The target is the STAS/SEC14 domain-containing protein from Robiginitomaculum sp.

Target sequence: MISFTTTRDNKVLGFRVSEKLSAKDYEEVLTPAIEAQIKAQGKARILIEWDNSFKGWEPKAMLDDMRLGFSHWNDFDKVALVGAPKWLDIFFKLFDSLSKGEVKAFADGEYDAAMTWAGS

Starting minibinder sequence: EEDDEEDEEDDPGVTPEEKATIREIARLATRVIAREMRRRRRRILRAAEEGLEGGRDMPQWAVLRRFLRRLIRRLRRVLA

Predicted structure:
Amino acid sequence: MISFTTTRDNKVLGFRVSEKLSAKDYEEVLTPAIEAQIKAQGKARILIEWDNSFKGWEPKAMLDDMRLGFSHWNDFDKVALVGAPKWLDIFFKLFDSLSKGEVKAFADGEYDAAMTWAGS
Amino acid sequence: EEDDEEDEEDDPGVTPEEKATIREIARLATRVIAREMRRRRRRILRAAEEGLEGGRDMPQWAVLRRFLRRLIRRLRRVLA
């Protein structure tokens, strides 16, 4: 499931991911919100909190994630990842290598540092 | 150029629709990498190869594994 979170900086779009991510989570929540931010602000700044219940993606959701990343590779300014499991490092390395912006991982409990960095 | 065929490998848990989508995304990724990231192409290829070696045996990893194999093949062709 992907849901919105409240952030203290209006420039930063917040999400929480939990359990198994579906194609609908991307198509109905994540992608439209990111695309709206890009349209309104020229680029996206995102903070994602990984819940402890996170179990991965449906295969279609993983493909939707990749499509979003490559379709908008030049539109991400800062992506903060809070509490992401270590087995996701390949995704983050690939995305960071493609993005002109910055992708940065923060440990669980480093939300404030992540938020300050994403807003800066 | 000519896309990868399904004769390459039998990836359990990857549907024909998913294989077609993976082909599309790998093609998009290769265009982005080839055009925009010339100096970083070898680093990206190495990262993809390392990811493939560290793969897990779960449904979402089957999709990632197939994507990485196709990306590696396409990138090696661009670098040749």

All structures and binding changes here are computed predictions, not measurements.

## Mutant 1

Problem: Which is predicted to bind the target more strongly, the E24A mutant or the starting design?

Solution: The starting design, which remains the working design. Binder Glu24, in helix 1, forms a salt bridge with target Arg67. Alanine has neither the charge nor the reach for this, which may be why the mutant cannot be placed reliably on the target.

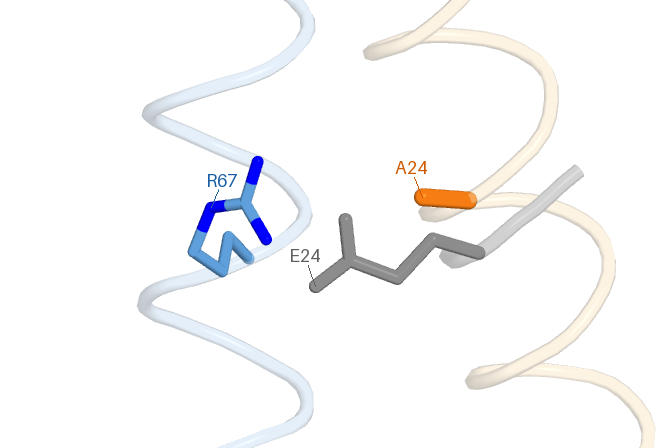
E24A overlaid on the earlier pose near target Arg67, with the old side chain gray, the new one orange and target residues blue. Only one of the repeated predictions is pictured each time, with dashes for its possible hydrogen bonds; a bond that most other predictions lack is treated as absent in the text.

## Mutant 2

Problem: Can A29L be regarded as beneficial for engaging the target?

Solution: No, it is predicted to be detrimental. Binder Ala29, in helix 1, rests against target Phe70. The mutant's binding position is uncertain, but leucine may be too bulky to fit beside that ring.

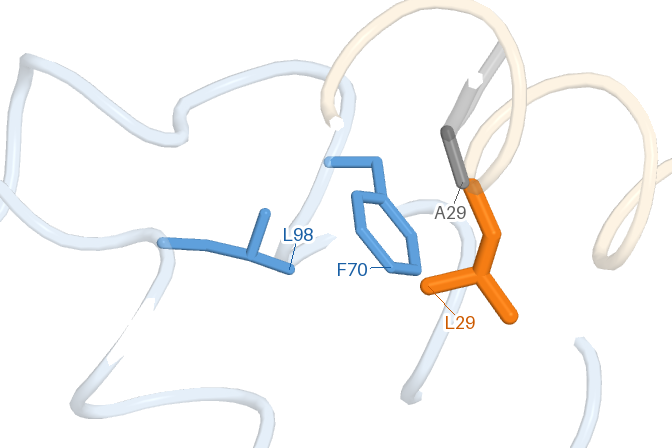
A29L overlaid on the earlier pose, with target Phe70 and Leu98.

## Mutant 3

Problem: Could R41I boost the binder's predicted affinity?

Solution: No, it likely reduces it. Binder Arg41, in helix 1, has no consistent partner on the target, and the mutant yields no dependable model of the complex, so contacts do not explain the loss.

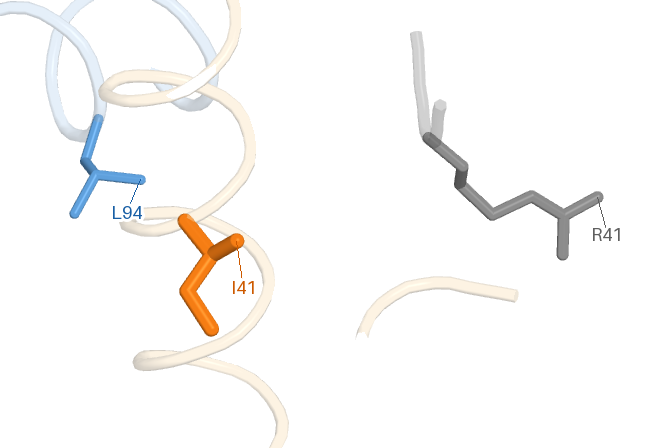
R41I overlaid on the earlier pose, with target Leu94.

## Mutant 4

Problem: How does I33W with W61V rate as a change to binding?

Solution: Harmful, according to the prediction. Binder Ile33 in helix 1 meets target Leu98, while binder Trp61 in helix 2 lies against target Trp87 and Ile90. The mutant's placement is unresolved. Crowding at the first site or lost nonpolar surface at the second could be responsible.

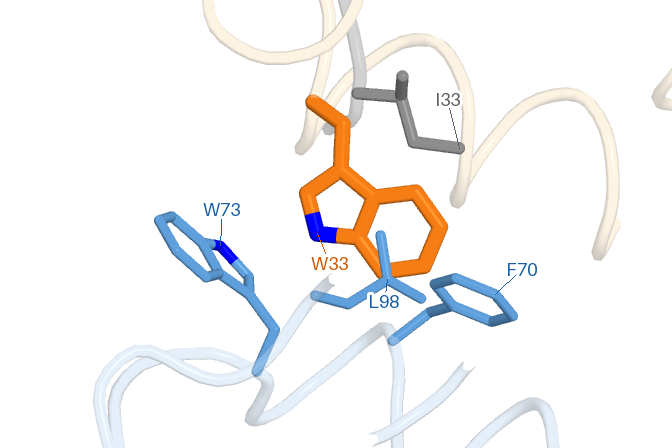
I33W overlaid on the earlier pose, with target Phe70, Trp73 and Leu98.

## Mutant 5

Problem: Is the F67M mutant expected to bind the target worse?

Solution: Yes, worse. Binder Phe67, in helix 2, nestles against target Met66 and Phe70, and with methionine no clear binding arrangement emerges. A flexible chain, though still nonpolar, probably covers this patch less well than a rigid aromatic ring.

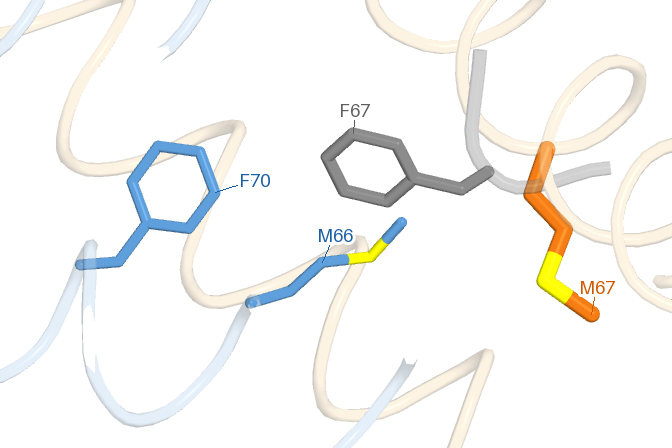
F67M overlaid on the earlier pose, with target Met66 and Phe70.

## Mutant 6

Problem: Which ranks higher in predicted binding, A29S or the working design?

Solution: Neither; they look equivalent, so the binder keeps Ala29. Serine maintains the contact with target Phe70, presumably because it is nearly as small as alanine. Elsewhere, binder Arg40 gains a hydrogen bond to the backbone of target Ser97 and binder Pro59 reaches target Trp87, while binder Ile25 loses target Phe70.

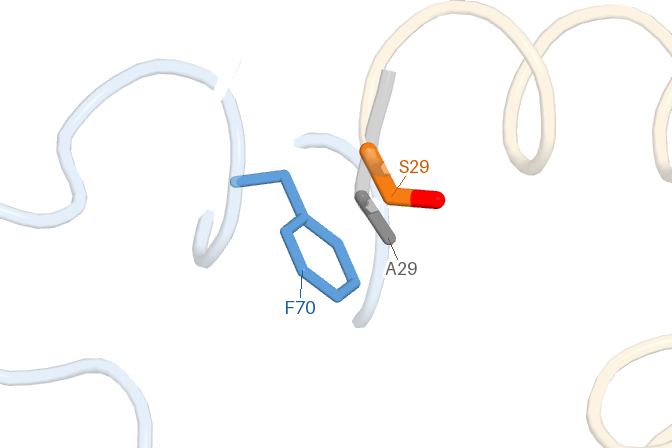
A29S beside target Phe70.

## Mutant 7

Problem: Does R40I count as beneficial for target engagement?

Solution: No, it is modelled as detrimental. Binder Arg40, in helix 1, only grazes target Asp96 and Ser97, and the mutant's pose is doubtful. A long, positive side chain may suit this polar spot better than isoleucine, though such faint contacts are thin evidence.

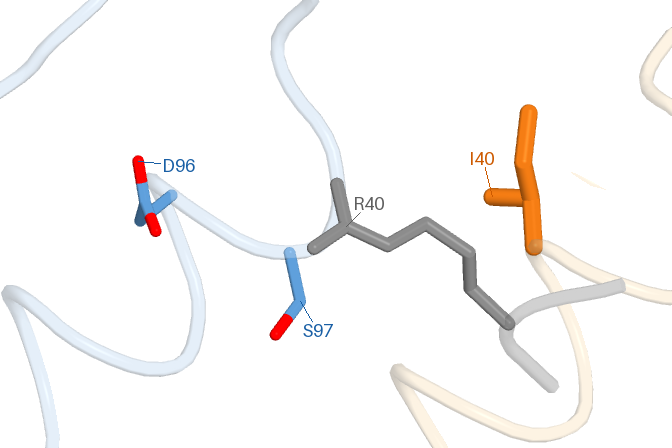
R40I beside target Asp96 and Ser97.

## Mutant 8

Problem: Could E24V strengthen the binder's hold on the target?

Solution: No, predicted binding falls. Valine cannot reproduce the salt bridge from binder Glu24 to target Arg67, and the complex again becomes uncertain. Together with E24A, this suggests that a small nonpolar group is a poor substitute for glutamate here.

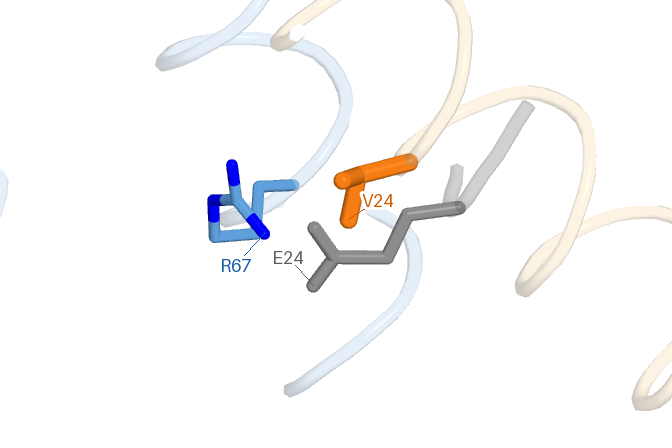
E24V overlaid on the earlier pose, with target Arg67.

## Mutant 9

Problem: How would you rate the effect of E24D with A29R on predicted binding?

Solution: Harmful, most likely. The original residues contact target Arg67 and Phe70, respectively, and the mutant has no trustworthy pose. Aspartate keeps the charge but may fall short of its partner, while arginine brings bulk and charge to a seemingly tight nonpolar site. Their effects cannot be separated.

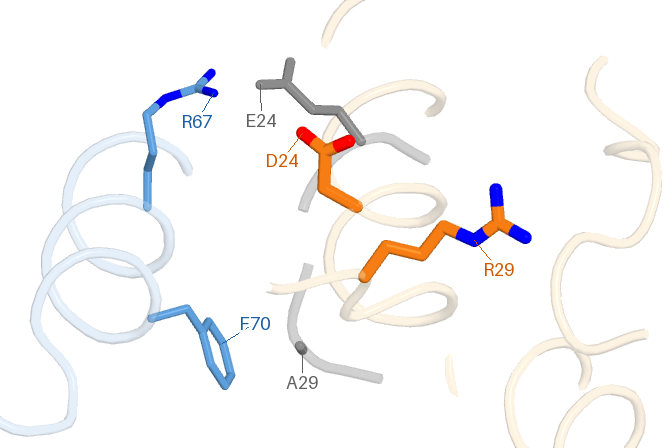
E24D and A29R overlaid on the earlier pose, with target Arg67 and Phe70.

## Mutant 10

Problem: Is L68I predicted to make binding worse?

Solution: Yes. Binder Leu68, in helix 2, lightly brushes target Ile90 and Leu94, and the mutant cannot be positioned with confidence. These contacts explain little, but isoleucine branches closer to the backbone and may sit less comfortably in the helix.

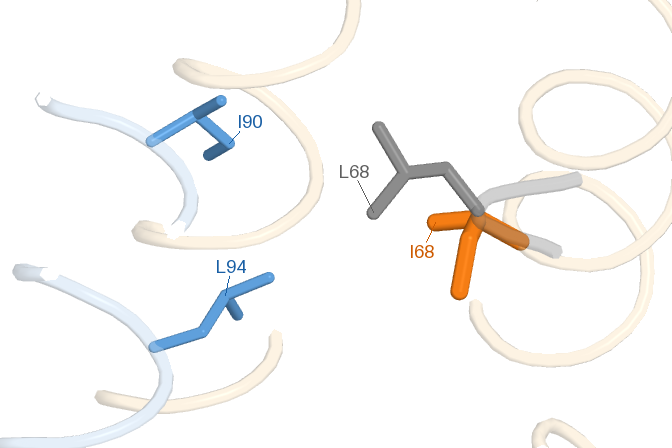
L68I overlaid on the earlier pose, with target Ile90 and Leu94.

## Mutant 11

Problem: Set R40Q with I44G against the working design: which is expected to bind more strongly?

Solution: The working design. In helix 1, binder Arg40 skims target Asp96 and Ser97, and binder Ile44 leans on target Ser97 and Leu98. The mutant's contacts are uncertain. Glutamine removes a charge, while glycine removes a packing side chain and tends to loosen helices, so either could contribute.

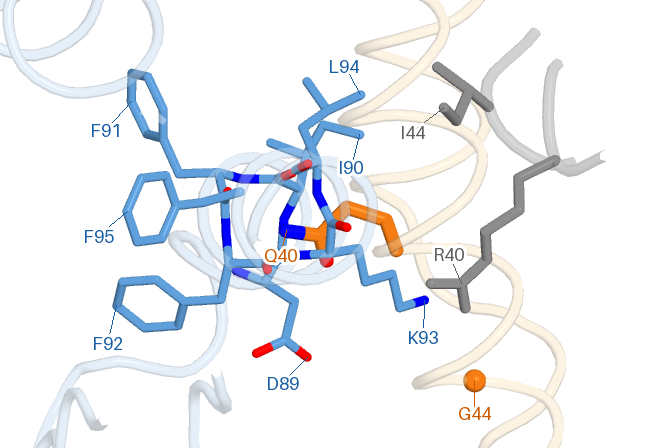
R40Q and I44G overlaid on the earlier pose, with target residues Asp89 through Phe95.

## Mutant 12

Problem: Can E18V be considered beneficial for binding?

Solution: Yes, the predicted gain is large, and this mutant becomes the working design. In helix 1, binder Glu18 lies against target Leu63, whereas Val18 makes only glancing contact with target Pro59 and Leu63. In the binder's loop, Pro59 gains contacts with target Gly56 and Trp87, and binder Gln60 gains a hydrogen bond to the backbone of target Trp57. Binder Ile33 loses target Leu98, and binder Trp61 loses its packing against target Ile90.

Since valine itself touches so little, the benefit may come from removing a charge beside a nonpolar surface and letting the loop settle.

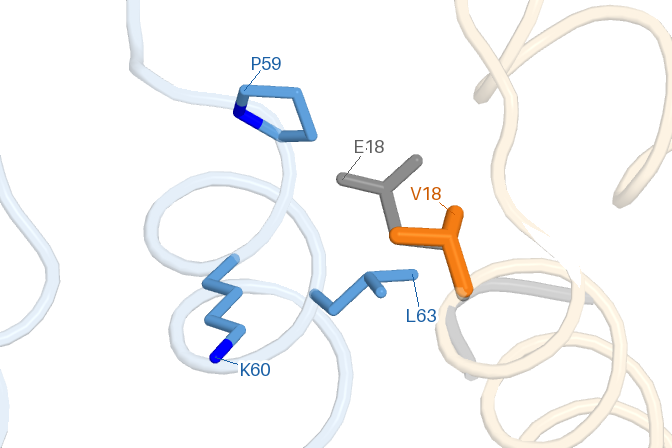
E18V beside target Pro59, Lys60 and Leu63.

## Mutant 13

Problem: Could E17D raise the binder's affinity?

Solution: No, predicted binding stays about level, and Glu17 is kept. At this helix 1 position, both glutamate and aspartate form a salt bridge with target Lys60, so the shorter side chain apparently costs little.

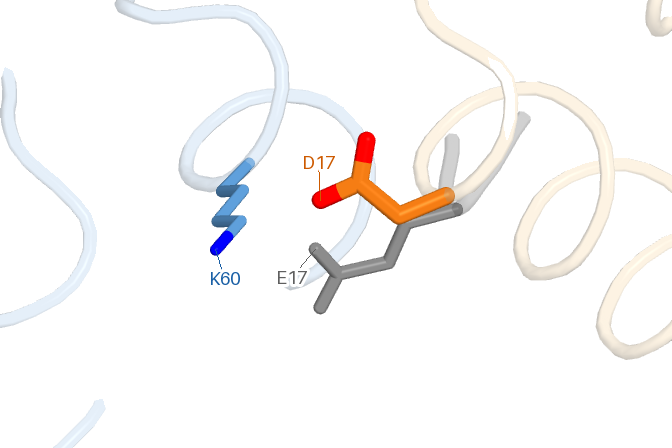
E17D beside target Lys60.

## Mutant 14

Problem: How does the combination of I25L and L28Y rate?

Solution: Beneficial for predicted binding, and both replacements join the working design. In helix 1, binder Leu25 keeps isoleucine's contacts with target Leu63 and Met66 but trades target Phe70 for Arg67. Binder Leu28 rests on target Phe70, whereas Tyr28, whose ring carries a hydroxyl, hydrogen bonds to target Ser71.

Binder Ile22, Ile33 and Met37 pick up target Leu63, Phe70 and Trp73, respectively. Binder Val32 loses target Trp73, and binder Arg40 loses a hydrogen bond to the backbone of target Leu98. The new bond and the repacking may both help, but neither replacement can be credited alone.

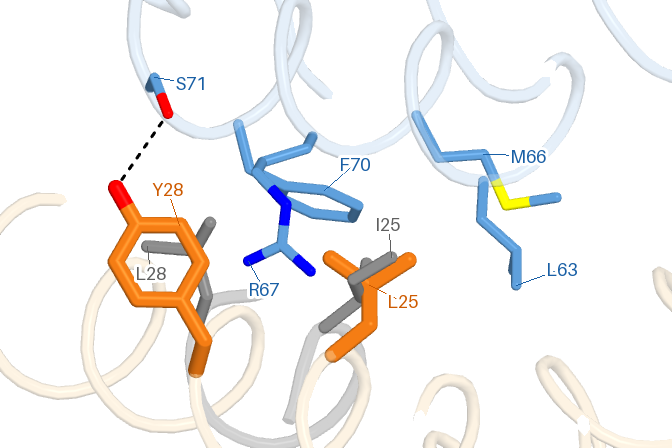
I25L and L28Y with target Leu63, Met66, Arg67, Phe70 and Ser71.

## Mutant 15

Problem: Is a mutant carrying E17D and T21E expected to bind worse?

Solution: No, about equally, and neither replacement is kept. Binder Asp17 now lacks the salt bridge that Glu17 makes with target Lys60. One helical turn along, binder Glu21 retains threonine's contact with target Leu63 and also touches target Lys60, perhaps offsetting the loss.

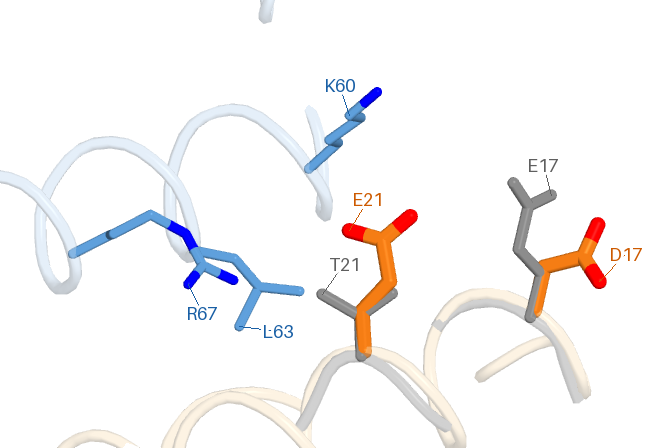
T21E and E17D with target Lys60, Leu63 and Arg67.

## Mutant 16

Problem: Which has the stronger predicted binding, T21E with Q60E or the working design?

Solution: The working design, by a wide margin. In the loop, binder Gln60 hydrogen bonds to the backbone of target Trp57 and contacts target Pro59 and Met62; binder Glu60 merely rests against that tryptophan. Binder Glu21 keeps target Leu63 and adds salt bridges to target Lys60 and Arg67, and binder Trp61 regains target Ile90. However, binder Val18 loses target Pro59, and binder Ile22 and Leu25 lose target Leu63.

Because T21E is tolerated alongside E17D, suspicion falls on Q60E, which removes the side chain's hydrogen bond donor, although it is not tested alone.

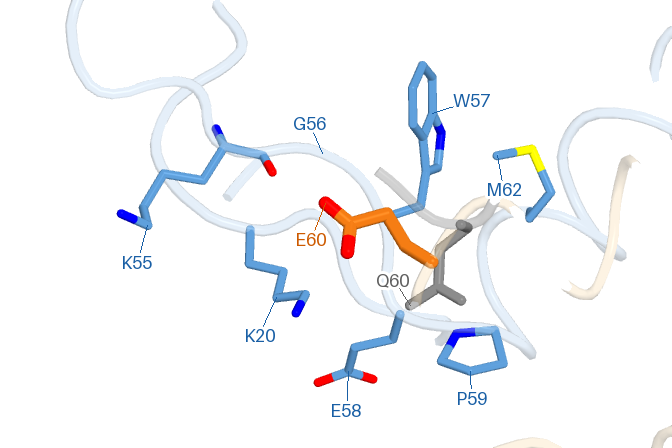
Q60E with nearby target residues, including Trp57, Glu58, Pro59 and Met62.

## Mutant 17

Problem: Can G55T be regarded as an aid to engaging the target?

Solution: No, it is predicted to be strongly detrimental and is not kept. Neither residue at this binder loop position contacts the target consistently. Elsewhere, binder Tyr28 loses its hydrogen bond to target Ser71, and binder Leu25 and Arg40 part from target Leu63 and Lys100, respectively, while binder Val32 and Trp61 gain target Trp73 and Trp87. Glycine may permit a loop shape that threonine resists, with effects across the interface.

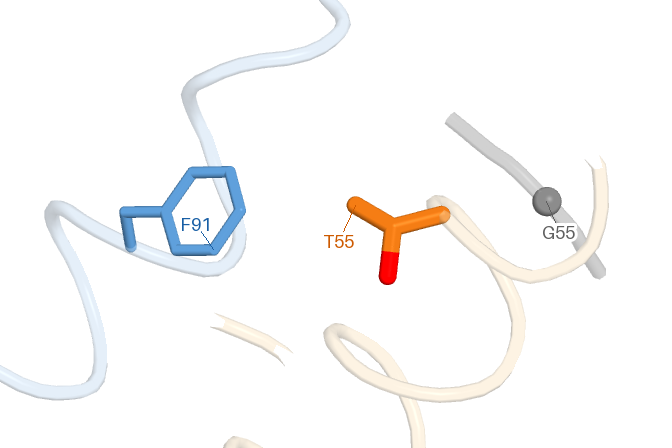
G55T with target Phe91, the earlier binder overlaid on the new pose.

## Mutant 18

Problem: Could G55T with W61F boost binding?

Solution: No, predicted binding drops, and the working design stands. Binder Thr55 now touches target Ile90, and binder Phe61 meets target Met62, Trp87 and Phe91, where Trp61 only brushes target Ile90. Yet binder Ile22 and Leu25 lose target Leu63, and binder Tyr28 loses its bond to target Ser71. The drop is smaller than with G55T alone, so phenylalanine may partly compensate.

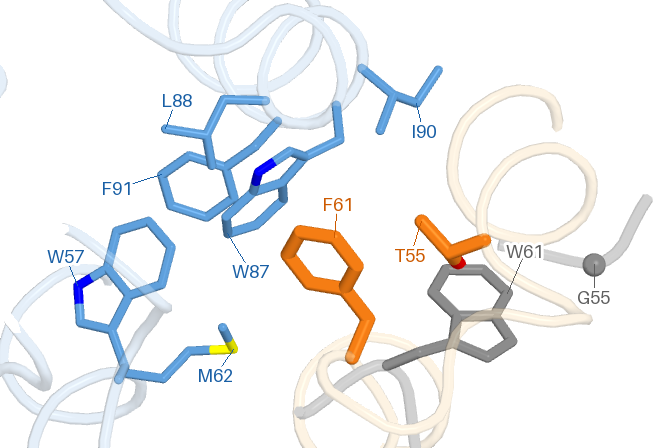
W61F and G55T with target residues including Met62, Trp87, Ile90 and Phe91.

## What the target wants

The best design carries E18V, I25L and L28Y, and is predicted to bind far better than the start, with a confidently modelled interface.

Final sequence: EEDDEEDEEDDPGVTPEVKATIRELARYATRVIAREMRRRRRRILRAAEEGLEGGRDMPQWAVLRRFLRRLIRRLRRVLA

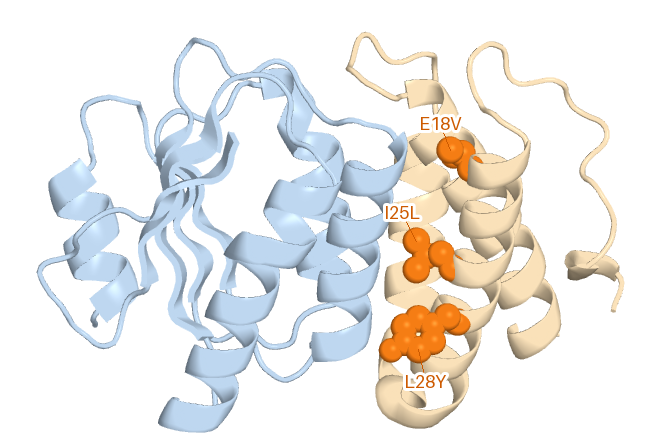
The final complex, with the target pale blue, the binder pale orange and the side chains changed by E18V, I25L and L28Y as orange spheres.

The predictions favor nonpolar coverage of target Pro59, Met62, Leu63, Met66 and Phe70, supplied by binder Val18, Ile22, Leu25, Ile33, Val63 and Phe67. Valine is preferred to glutamate at binder position 18, an aromatic ring to methionine at 67, and a small side chain to a large one at 29. Binder Met37 and Ile44 extend the coverage to target Leu98.

Around this core, the favored polar residues are binder Glu24 for target Arg67, binder Tyr28 (tested only with Leu25) for target Ser71, and binder Gln60 and Arg40 for the target backbone at Trp57 and Ser99, respectively. Binder position 17 accepts either acidic residue.

In the binder, the predictions argue against small nonpolar residues at 24, bulk at 29, isoleucine at 40, 41 or 68, threonine in place of Gly55, and probably a negative charge at 60. They also favor preserving the packing around target Leu63 over gaining contacts elsewhere at its expense.